# Fitting an antibody Fv to a DUF3553 domain-containing protein

A surface that mixes charges with small nonpolar patches poses an awkward problem: a binder must cover the patches without leaving polar groups buried and unpaired. This site, on a DUF3553 domain-containing protein from Alphaproteobacteria, has strands carrying arginine, lysine, glutamine and phenylalanine, and loops rich in proline and glutamate.

Target sequence: MPQREFSSHFAPGDFVRHPERPEWGLGRIQSAHGARLTATFENAGKQSINAEAISLVRIEPPEAE

Starting Fv: VH: QVQLVESGGGVVQPGRSLRLSCAASGFTFSDYDMHWVRQAPGKGLEWVAVIIHGTNKKYSVDSVKGRFTISRDNSKNTLFLQMNSLRAEDTAVYYCAKFSIFPGEDSGKEVWGQGTTVTVSS VL: QSVLTQPPSVSAAPGQKVTISCSGSSSDIENNENSWYQQLPGTAPKLLIYDDDKRPSGIPDRFSGSKSGTSTTLGITGLQTGDEADYYCGTNLYTKARVVFGGGTKLTVL

Modelled complex:
Amino acid sequence: MPQREFSSHFAPGDFVRHPERPEWGLGRIQSAHGARLTATFENAGKQSINAEAISLVRIEPPEAE
Amino acid sequence: QVQLVESGGGVVQPGRSLRLSCAASGFTFSDYDMHWVRQAPGKGLEWVAVIIHGTNKKYSVDSVKGRFTISRDNSKNTLFLQMNSLRAEDTAVYYCAKFSIFPGEDSGKEVWGQGTTVTVSS
Amino acid sequence: QSVLTQPPSVSAAPGQKVTISCSGSSSDIENNENSWYQQLPGTAPKLLIYDDDKRPSGIPDRFSGSKSGTSTTLGITGLQTGDEADYYCGTNLYTKARVVFGGGTKLTVL
């Protein structure tokens, strides 16, 4: 399944990527309140995302080693 | 009231296997990542493994990869740790834990069990 | 390799203040939220501080947490003999779905 943008339907614990910030790396949703998402990105720390302006991409958790 | 209770520890010889269980109650078990943490006698805390909610993805510390397997049965609210090829350095108290890693409604609701002791000795 | 460094021991008299430091890499400390744990002898760890500086319900305000750069600090004021325990810092590496603990600090109340 290709990754598709589903803003405002995120839940805490979802793994995500930012479509315009590939350098931020893997993210994980910490909270979702309406259009305001908070996510932690491995290379950018905790970020506040307006889901009306940015459609984060939900992904599967990385494969285990 | 949120509770985690570990069982299945014991004394075994090197090379043998044990299976630990952790019974969960008081929260929606399937919604959370669940972890094992261990503590060798007189030593600090060491994270061992996690199983991610909503999937069957699992991660573990390098020293146990290939030997330990974390698993869960959401219908029975139970977390497991299968420990194969046990070594003396695996001797520890093993805790299961639900960490407070999703703030908001989960803030401060971290839970640890009381631990179960595994002793690997010839 | 994630490593959180704590002093092995600290001591202070009853009624005094003590601080316990925890340092690590920028990616471990600055990019993630940190926690502190108390472990009384023979018991499971108990969460004292989460999200750098927040206390769970039931933790008295004489326990405090702070973060500056790549270092986090647990503060304990009004020290009591019952505070004698091991204290661990922890970092939730959310995207790696794991927790890293410091080596622990033994607090002695003299």
């Amino acid at each position: 399944m290709p990754q598709r943008e589903f803003s405002s339907h995120f839940a805490p614990g979802d793994f995500v990527r930012h479509p315009e910030r590939p350098e931020w790396g893997l993210g994980r949703i910490q909270s979702a309140h309406g259009a305001r998402l908070t996510a932690t990105f491995e290379n950018a720390g905790k970020q506040s995302i307006n889901a009306e302006a940015i459609s984060l991409v939900r992904i599967e958790p990385p494969e285990a080693e | 009231q949120v509770q985690l209770v570990e069982s299945g520890g014991g004394v075994v010889q090197p090379g043998r296997s044990l299976r630990l269980s952790c019974a969960a109650s008081g929260f929606t078990f399937s919604d959370y990542d669940m972890h094992w943490v261990r503590q060798a006698p007189g030593k600090g805390l060491e994270w061992v493994a996690v199983i991610i909610h909503g999937t069957n993805k699992k991660y573990s510390v390098d020293s146990v990869k290939g030997r330990f397997t974390i698993s869960r049965d959401n219908s029975k609210n139970t977390l497991f740790l299968q420990m194969n090829s046990l070594r003396a350095e695996d001797t520890a108290v093993y805790y299961c834990a639900k960490f407070s890693i999703f703030p908001g409604e989960d803030s401060g609701k971290e839970v640890w069990g009381q631990g179960t002791t595994v002793t690997v000795s010839s | 390799q994630s490593v959180l460094t704590q002093p092995p021991s600290v001591s202070a008299a009853p009624g005094q203040k003590v601080t316990i430091s925890c340092s690590g890499s920028s990616s471990d400390i600055e990019n993630n939220e940190n926690s502190w744990y108390q472990q009384l002898p023979g018991t499971a760890p108990k969460l004292l501080i989460y999200d750098d500086d927040k206390r769970p319900s039931g933790i008295p305000d004489r326990f405090s947490g702070s973060k500056s750069g790549t270092s986090t600090t647990l503060g304990i004021t009004g020290l009591q003999t019952g505070d004698e325990a091991d204290y661990y810092c922890g970092t939730n590496l959310y995207t790696k779905a794991r927790v890293v603990f410091g080596g622990g600090t033994k607090l002695t109340v003299l």

HC and LC denote the binder's heavy and light chains, each numbered sequentially. All structures and binding effects here come from computer models, not measurements. Each mutant is compared with the reference, the best design so far, which is replaced only by a mutant that outranks it.

## HC I101L with LC T95S

Does HC I101L with LC T95S strengthen the binder's hold on the target?

Prediction: No, binding gets much weaker. In the reference, HC I101 grazes target R28 and Q30, while LC T95 rests against target L26 and G27. The mutant cannot be placed reliably, so contacts do not explain the loss, and neither replacement can be singled out.

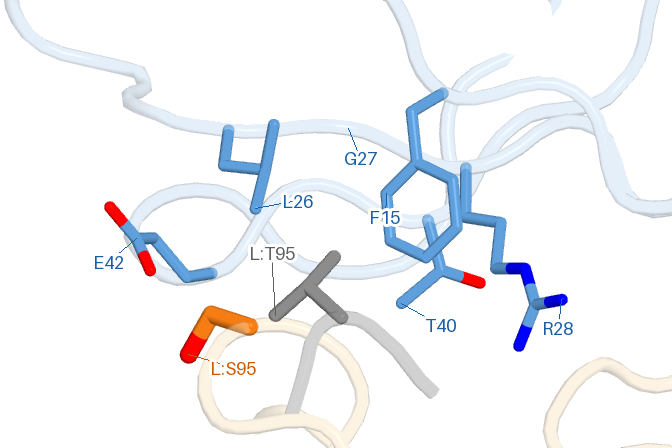
LC T95S is overlaid on the reference pose near target L26 and G27, with the old side chain gray, the new one orange and target residues blue. Dashes in these pictures mark polar contacts in a single prediction; the text counts only contacts that most of the models share.

## LC A97Y

In the model, does LC A97Y tighten or loosen the complex?

Prediction: It loosens the complex greatly. This CDR-L3 alanine only brushes target R28. Tyrosine may be too bulky for the space, though the mutant has no dependable pose to confirm it.

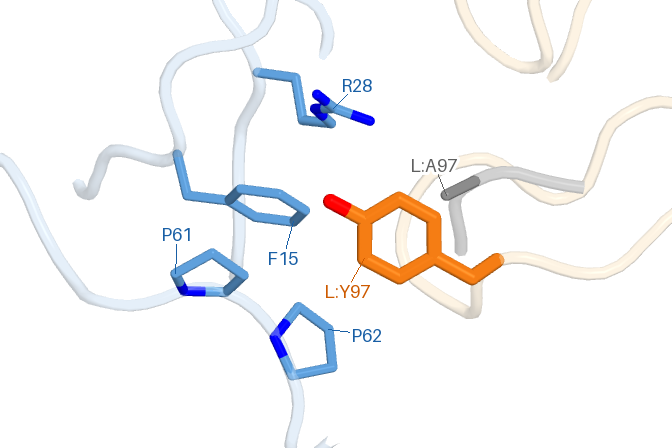
LC A97Y is shown with target F15, R28, P61 and P62.

## LC N32L

Would LC N32L tighten or loosen the grip on the target?

Prediction: Loosen it, by a lot. The CDR-L1 asparagine hardly meets target T40, and the mutant's placement is uncertain. So faint a contact does not explain the loss; perhaps the amide helps shape its own loop.

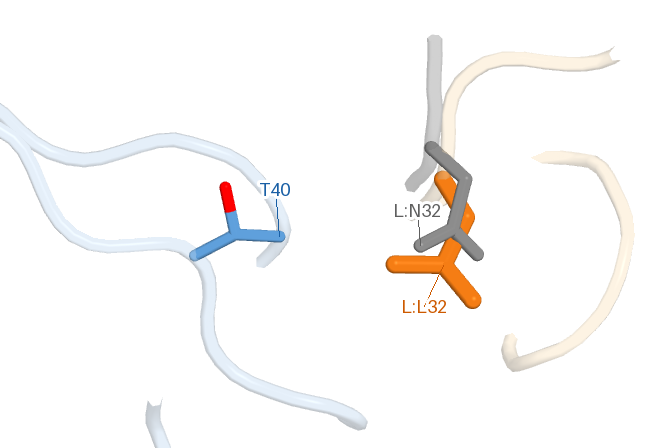
LC N32L is shown beside target T40.

## LC N31R

Is binding better after LC N31R, or not?

Prediction: Not better; about the same. The asparagine hydrogen-bonds to the backbone of target E42 and lies against G45, whereas arginine leans on target N43. Elsewhere, LC E33 gains a hydrogen bond to target Q30 and LC Y94 meets target R28, while HC F102 leaves target G13. The gains and losses plausibly cancel.

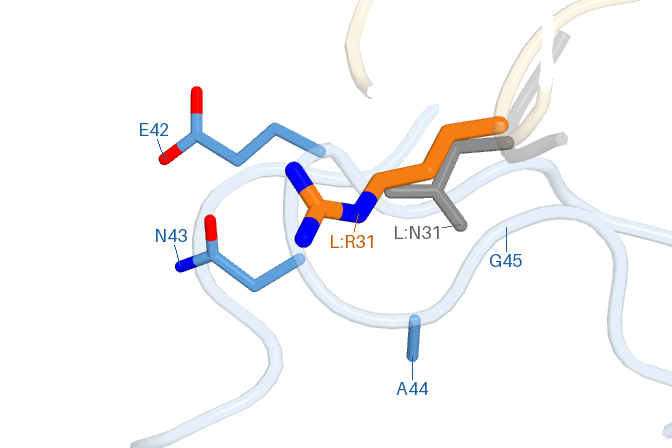
LC N31R is shown with target E42, N43, A44 and G45.

## LC Y94L

Does LC Y94L strengthen the hold on the target?

Prediction: Yes, it strengthens binding. Like tyrosine, leucine at this CDR-L3 position makes a backbone hydrogen bond to target R28 and covers target Q30 and T40, but it also nestles against R28. LC E33 gains a hydrogen bond to target Q30, and LC D51 a salt bridge to target K46. A smaller nonpolar side chain may let the light chain settle better onto the strands. This mutant becomes the reference.

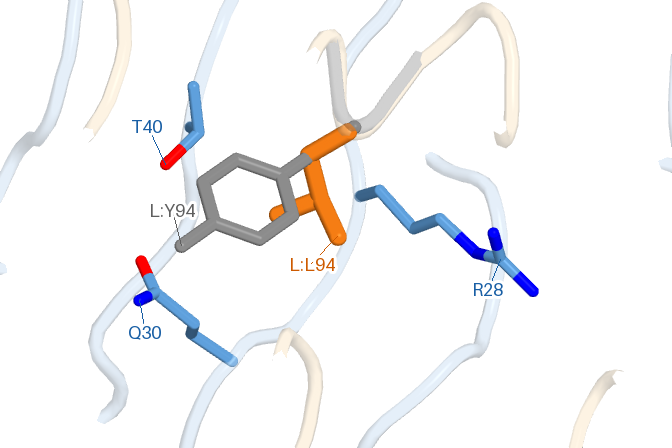
LC Y94L is shown with target R28, Q30 and T40.

## HC Y59H with LC D51E

Does HC Y59H with LC D51E tighten or loosen the modelled complex?

Prediction: Neither; it is essentially unchanged. Histidine keeps tyrosine's hydrogen bond to the backbone of target P62 and its contact with A64, but no longer packs against P62. LC E51 only skims target K46, giving up the salt bridge. A new contact between HC I52 and target P61 may partly compensate.

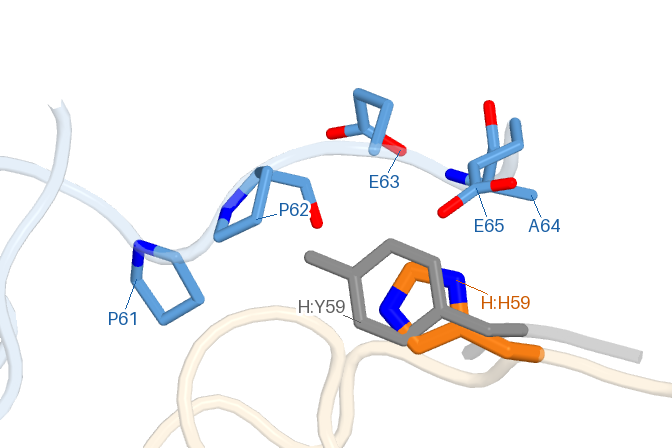
HC Y59H is shown along target P61 to E65.

## LC N31T/T95N

Would LC N31T/T95N tighten or loosen the grip?

Prediction: Loosen it sharply. In the reference, LC N31 lies against target G45, and LC T95 against target L26 and G27. Glycine allows a close approach, which may make side-chain shape important, but without a reliable mutant pose the cause stays open.

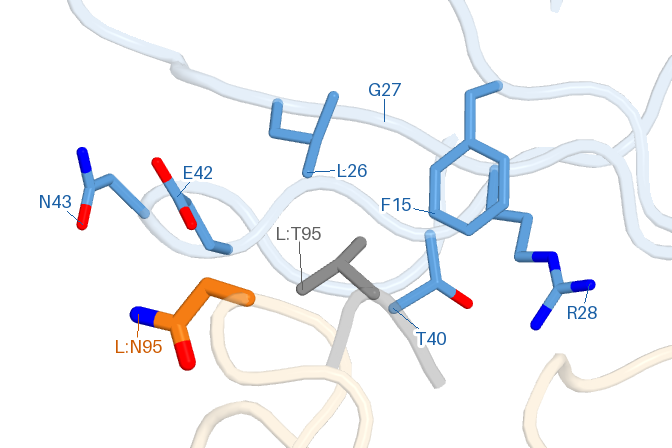
LC T95N is overlaid on the reference pose near target L26, G27 and E42.

## LC N32V/T95N

Is binding better after LC N32V/T95N?

Prediction: No, it is far worse. LC N32 originally grazes target T40, and LC T95 covers target L26 and G27; the mutant's contacts cannot be assigned with confidence. Losing threonine's methyl group could matter, but replacing LC N32 alone with leucine is also costly, so either position may be responsible.

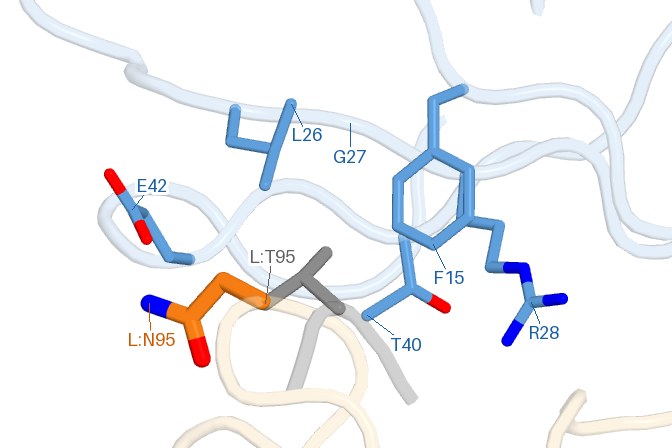
LC T95N is laid onto the reference pose beside target L26, G27 and T40.

## LC E33D

Does LC E33D strengthen the binder's hold?

Prediction: No, binding stays roughly where it is. Aspartate retains the hydrogen bond to target Q30 and the salt bridge to target K46, losing only glutamate's packing against that lysine. The carboxylate appears to matter more than the length of its stalk.

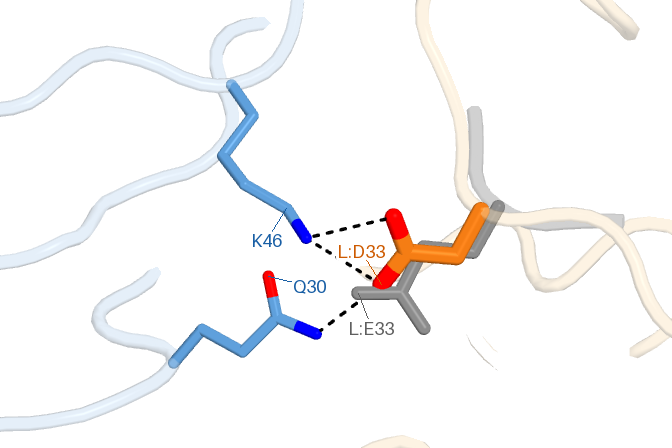
LC E33D is shown with target Q30 and K46.

## LC N31S/N32Q

In the model, does LC N31S/N32Q tighten or loosen the complex?

Prediction: It loosens the complex greatly. LC N31 sits against target G45, whereas serine only brushes G45 and T40. LC Q32, like the asparagine before it, scarcely reaches target T40. These modest contact changes do not account for so large a drop.

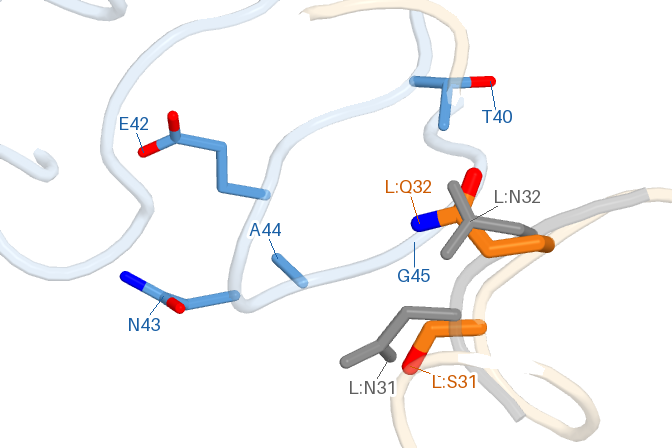
LC N31S/N32Q is shown with target T40, E42 and G45.

## HC I52L

Would HC I52L tighten or loosen the grip?

Prediction: Tighten it. The CDR-H2 isoleucine only skims target F15 and R28, while leucine fits against target F15 and P61. Neighbouring HC H53 gains a hydrogen bond to the backbone of target P12. The two side chains are isomers, so moving the branch outward probably suits the shape of this nonpolar patch. HC I52L joins LC Y94L in the reference.

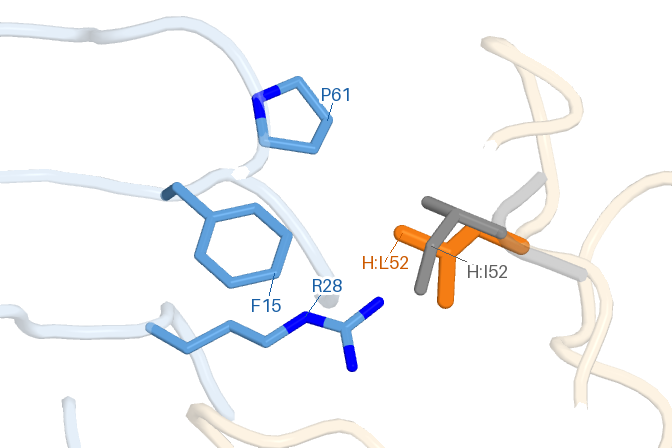
HC I52L is shown with target F15, R28 and P61.

## HC H53L

Is binding better after HC H53L, or not?

Prediction: Not better; essentially unchanged. Leucine gives up histidine's hydrogen bond to the backbone of target P12 and makes only glancing contact with P12 and G13. That bond seems to contribute little, perhaps because water can substitute for it.

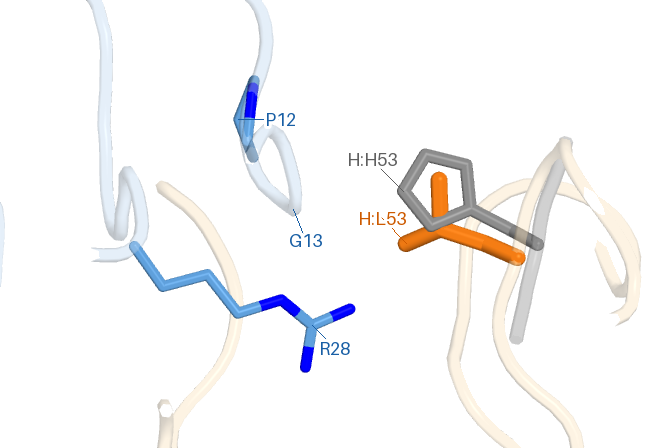
HC H53L is shown with target P12, G13 and R28.

## HC F102N/K109L

Does HC F102N/K109L strengthen the hold on the target?

Prediction: Yes, it strengthens binding. In CDR-H3, HC F102 covers target P12, G13 and Q30, whereas asparagine only grazes target Q30 and S31. HC I101 now packs against target P12, R28 and Q30, suggesting that the loop reseats itself. Neither lysine nor leucine at HC 109 contacts the target consistently, but an indirect effect is possible, so the credit belongs to the pair. Both replacements enter the reference.

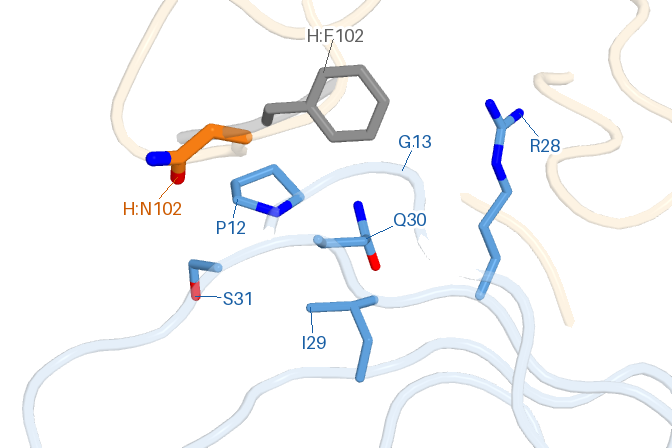
HC F102N is shown with target P12, G13, Q30 and S31.

## LC N31H/T95L

Does LC N31H/T95L tighten or loosen the modelled complex?

Prediction: It loosens the complex. Histidine loses asparagine's hydrogen bond to the backbone of target E42 and its contact with G45. LC L95 keeps threonine's contacts with target L26, G27 and E42 and adds R28 and F41, while LC L94 stops packing against target R28. The larger side chain may displace its neighbour, though the two replacements' effects cannot be separated.

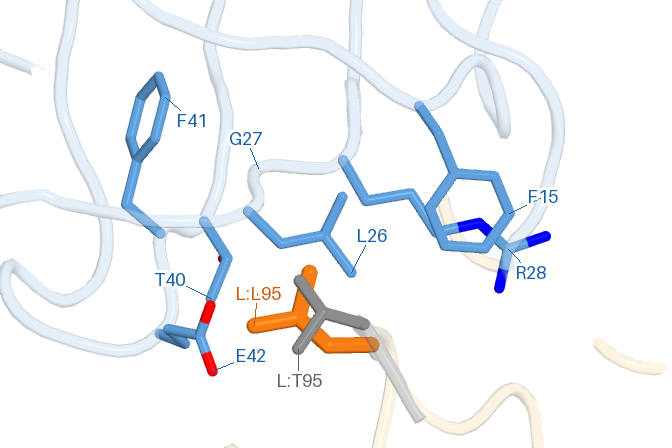
LC T95L is shown with target L26, G27, R28, F41 and E42.

## HC L52Y with LC L94N

Would HC L52Y with LC L94N tighten or loosen the grip?

Prediction: Loosen it severely. In the reference, HC L52 meets target F15 and P61, and LC L94 meets target R28 and Q30. Tyrosine may crowd the first patch, and asparagine may be too polar for the second, but no trustworthy pose emerges to test either idea.

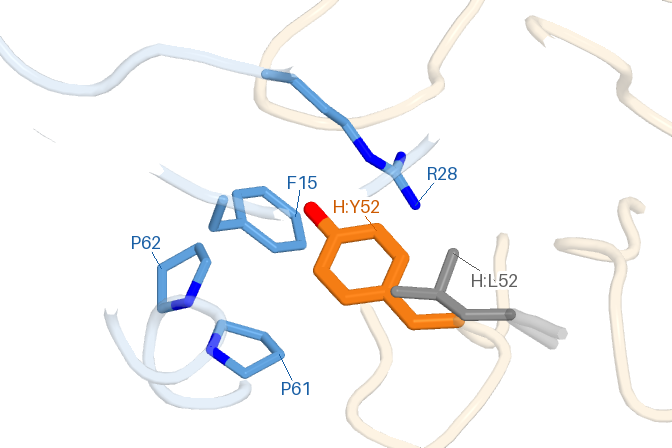
HC L52Y is shown with target F15, R28, P61 and P62.

## HC Y59R with LC E33Y

Is binding better after HC Y59R with LC E33Y?

Prediction: No, it is much worse. HC R59 keeps the hydrogen bond to the backbone of target P62 and the contact with A64, but loses packing against P62. LC Y33 touches target Q30 and K46 without glutamate's hydrogen bond or salt bridge. LC D51 also loses its bridge to target K46, and LC L94 leaves target Q30.

In return, HC K57 hydrogen-bonds to the backbone of target P61, and HC P103 meets target S31. Leaving target K46 without acidic partners is a plausible cause of the drop, although neither replacement is tested alone.

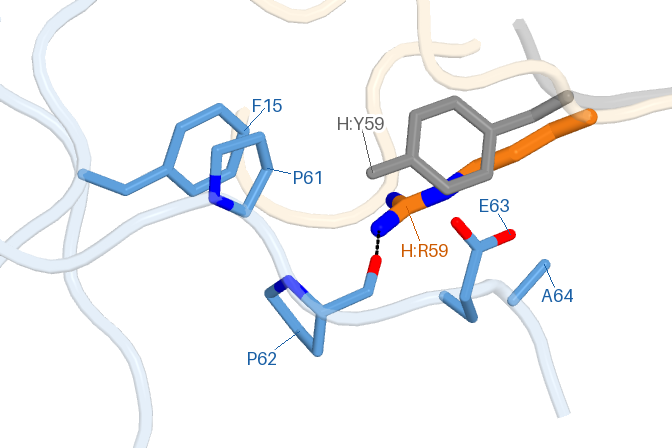
HC Y59R is shown with target P61, P62, E63 and A64.

## The resulting design

The best design combines HC I52L/F102N/K109L with LC Y94L. It is predicted to bind far better than the start, and its interface is modelled with confidence.

Final Fv: VH: QVQLVESGGGVVQPGRSLRLSCAASGFTFSDYDMHWVRQAPGKGLEWVAVILHGTNKKYSVDSVKGRFTISRDNSKNTLFLQMNSLRAEDTAVYYCAKFSINPGEDSGLEVWGQGTTVTVSS VL: QSVLTQPPSVSAAPGQKVTISCSGSSSDIENNENSWYQQLPGTAPKLLIYDDDKRPSGIPDRFSGSKSGTSTTLGITGLQTGDEADYYCGTNLLTKARVVFGGGTKLTVL

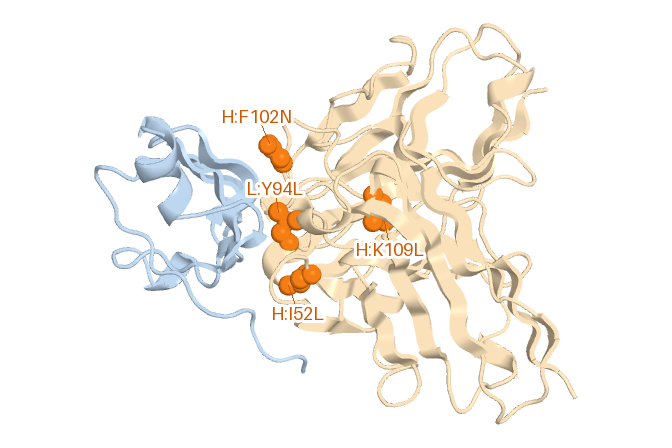
The whole final complex shows the target in pale blue and the binder in pale orange, with side chains that differ from the start as orange spheres.

## What this target wants from a binder

The predictions favor medium-sized aliphatic side chains over the strands and nearby prolines: HC L52 against target F15 and P61, LC L94 against target R28 and Q30, and HC I101 against target P12, R28 and Q30. That last fit accompanies the paired HC N102 and L109.

The favored design also pairs the target's charges. HC D33 meets target R28, HC K57 meets target E63, and LC E33 and D51 meet target K46, with either acid serving at LC 33. HC Y59 and LC N31 hydrogen-bond to the target's backbone, though LC 31 tolerates arginine, just as HC 53 tolerates leucine.

The predictions argue against tyrosine at LC 97 and against stripping the acids from around target K46. They favor keeping the small polar LC N32, despite its faint contact, and LC T95, although that threonine is only ever replaced alongside another residue.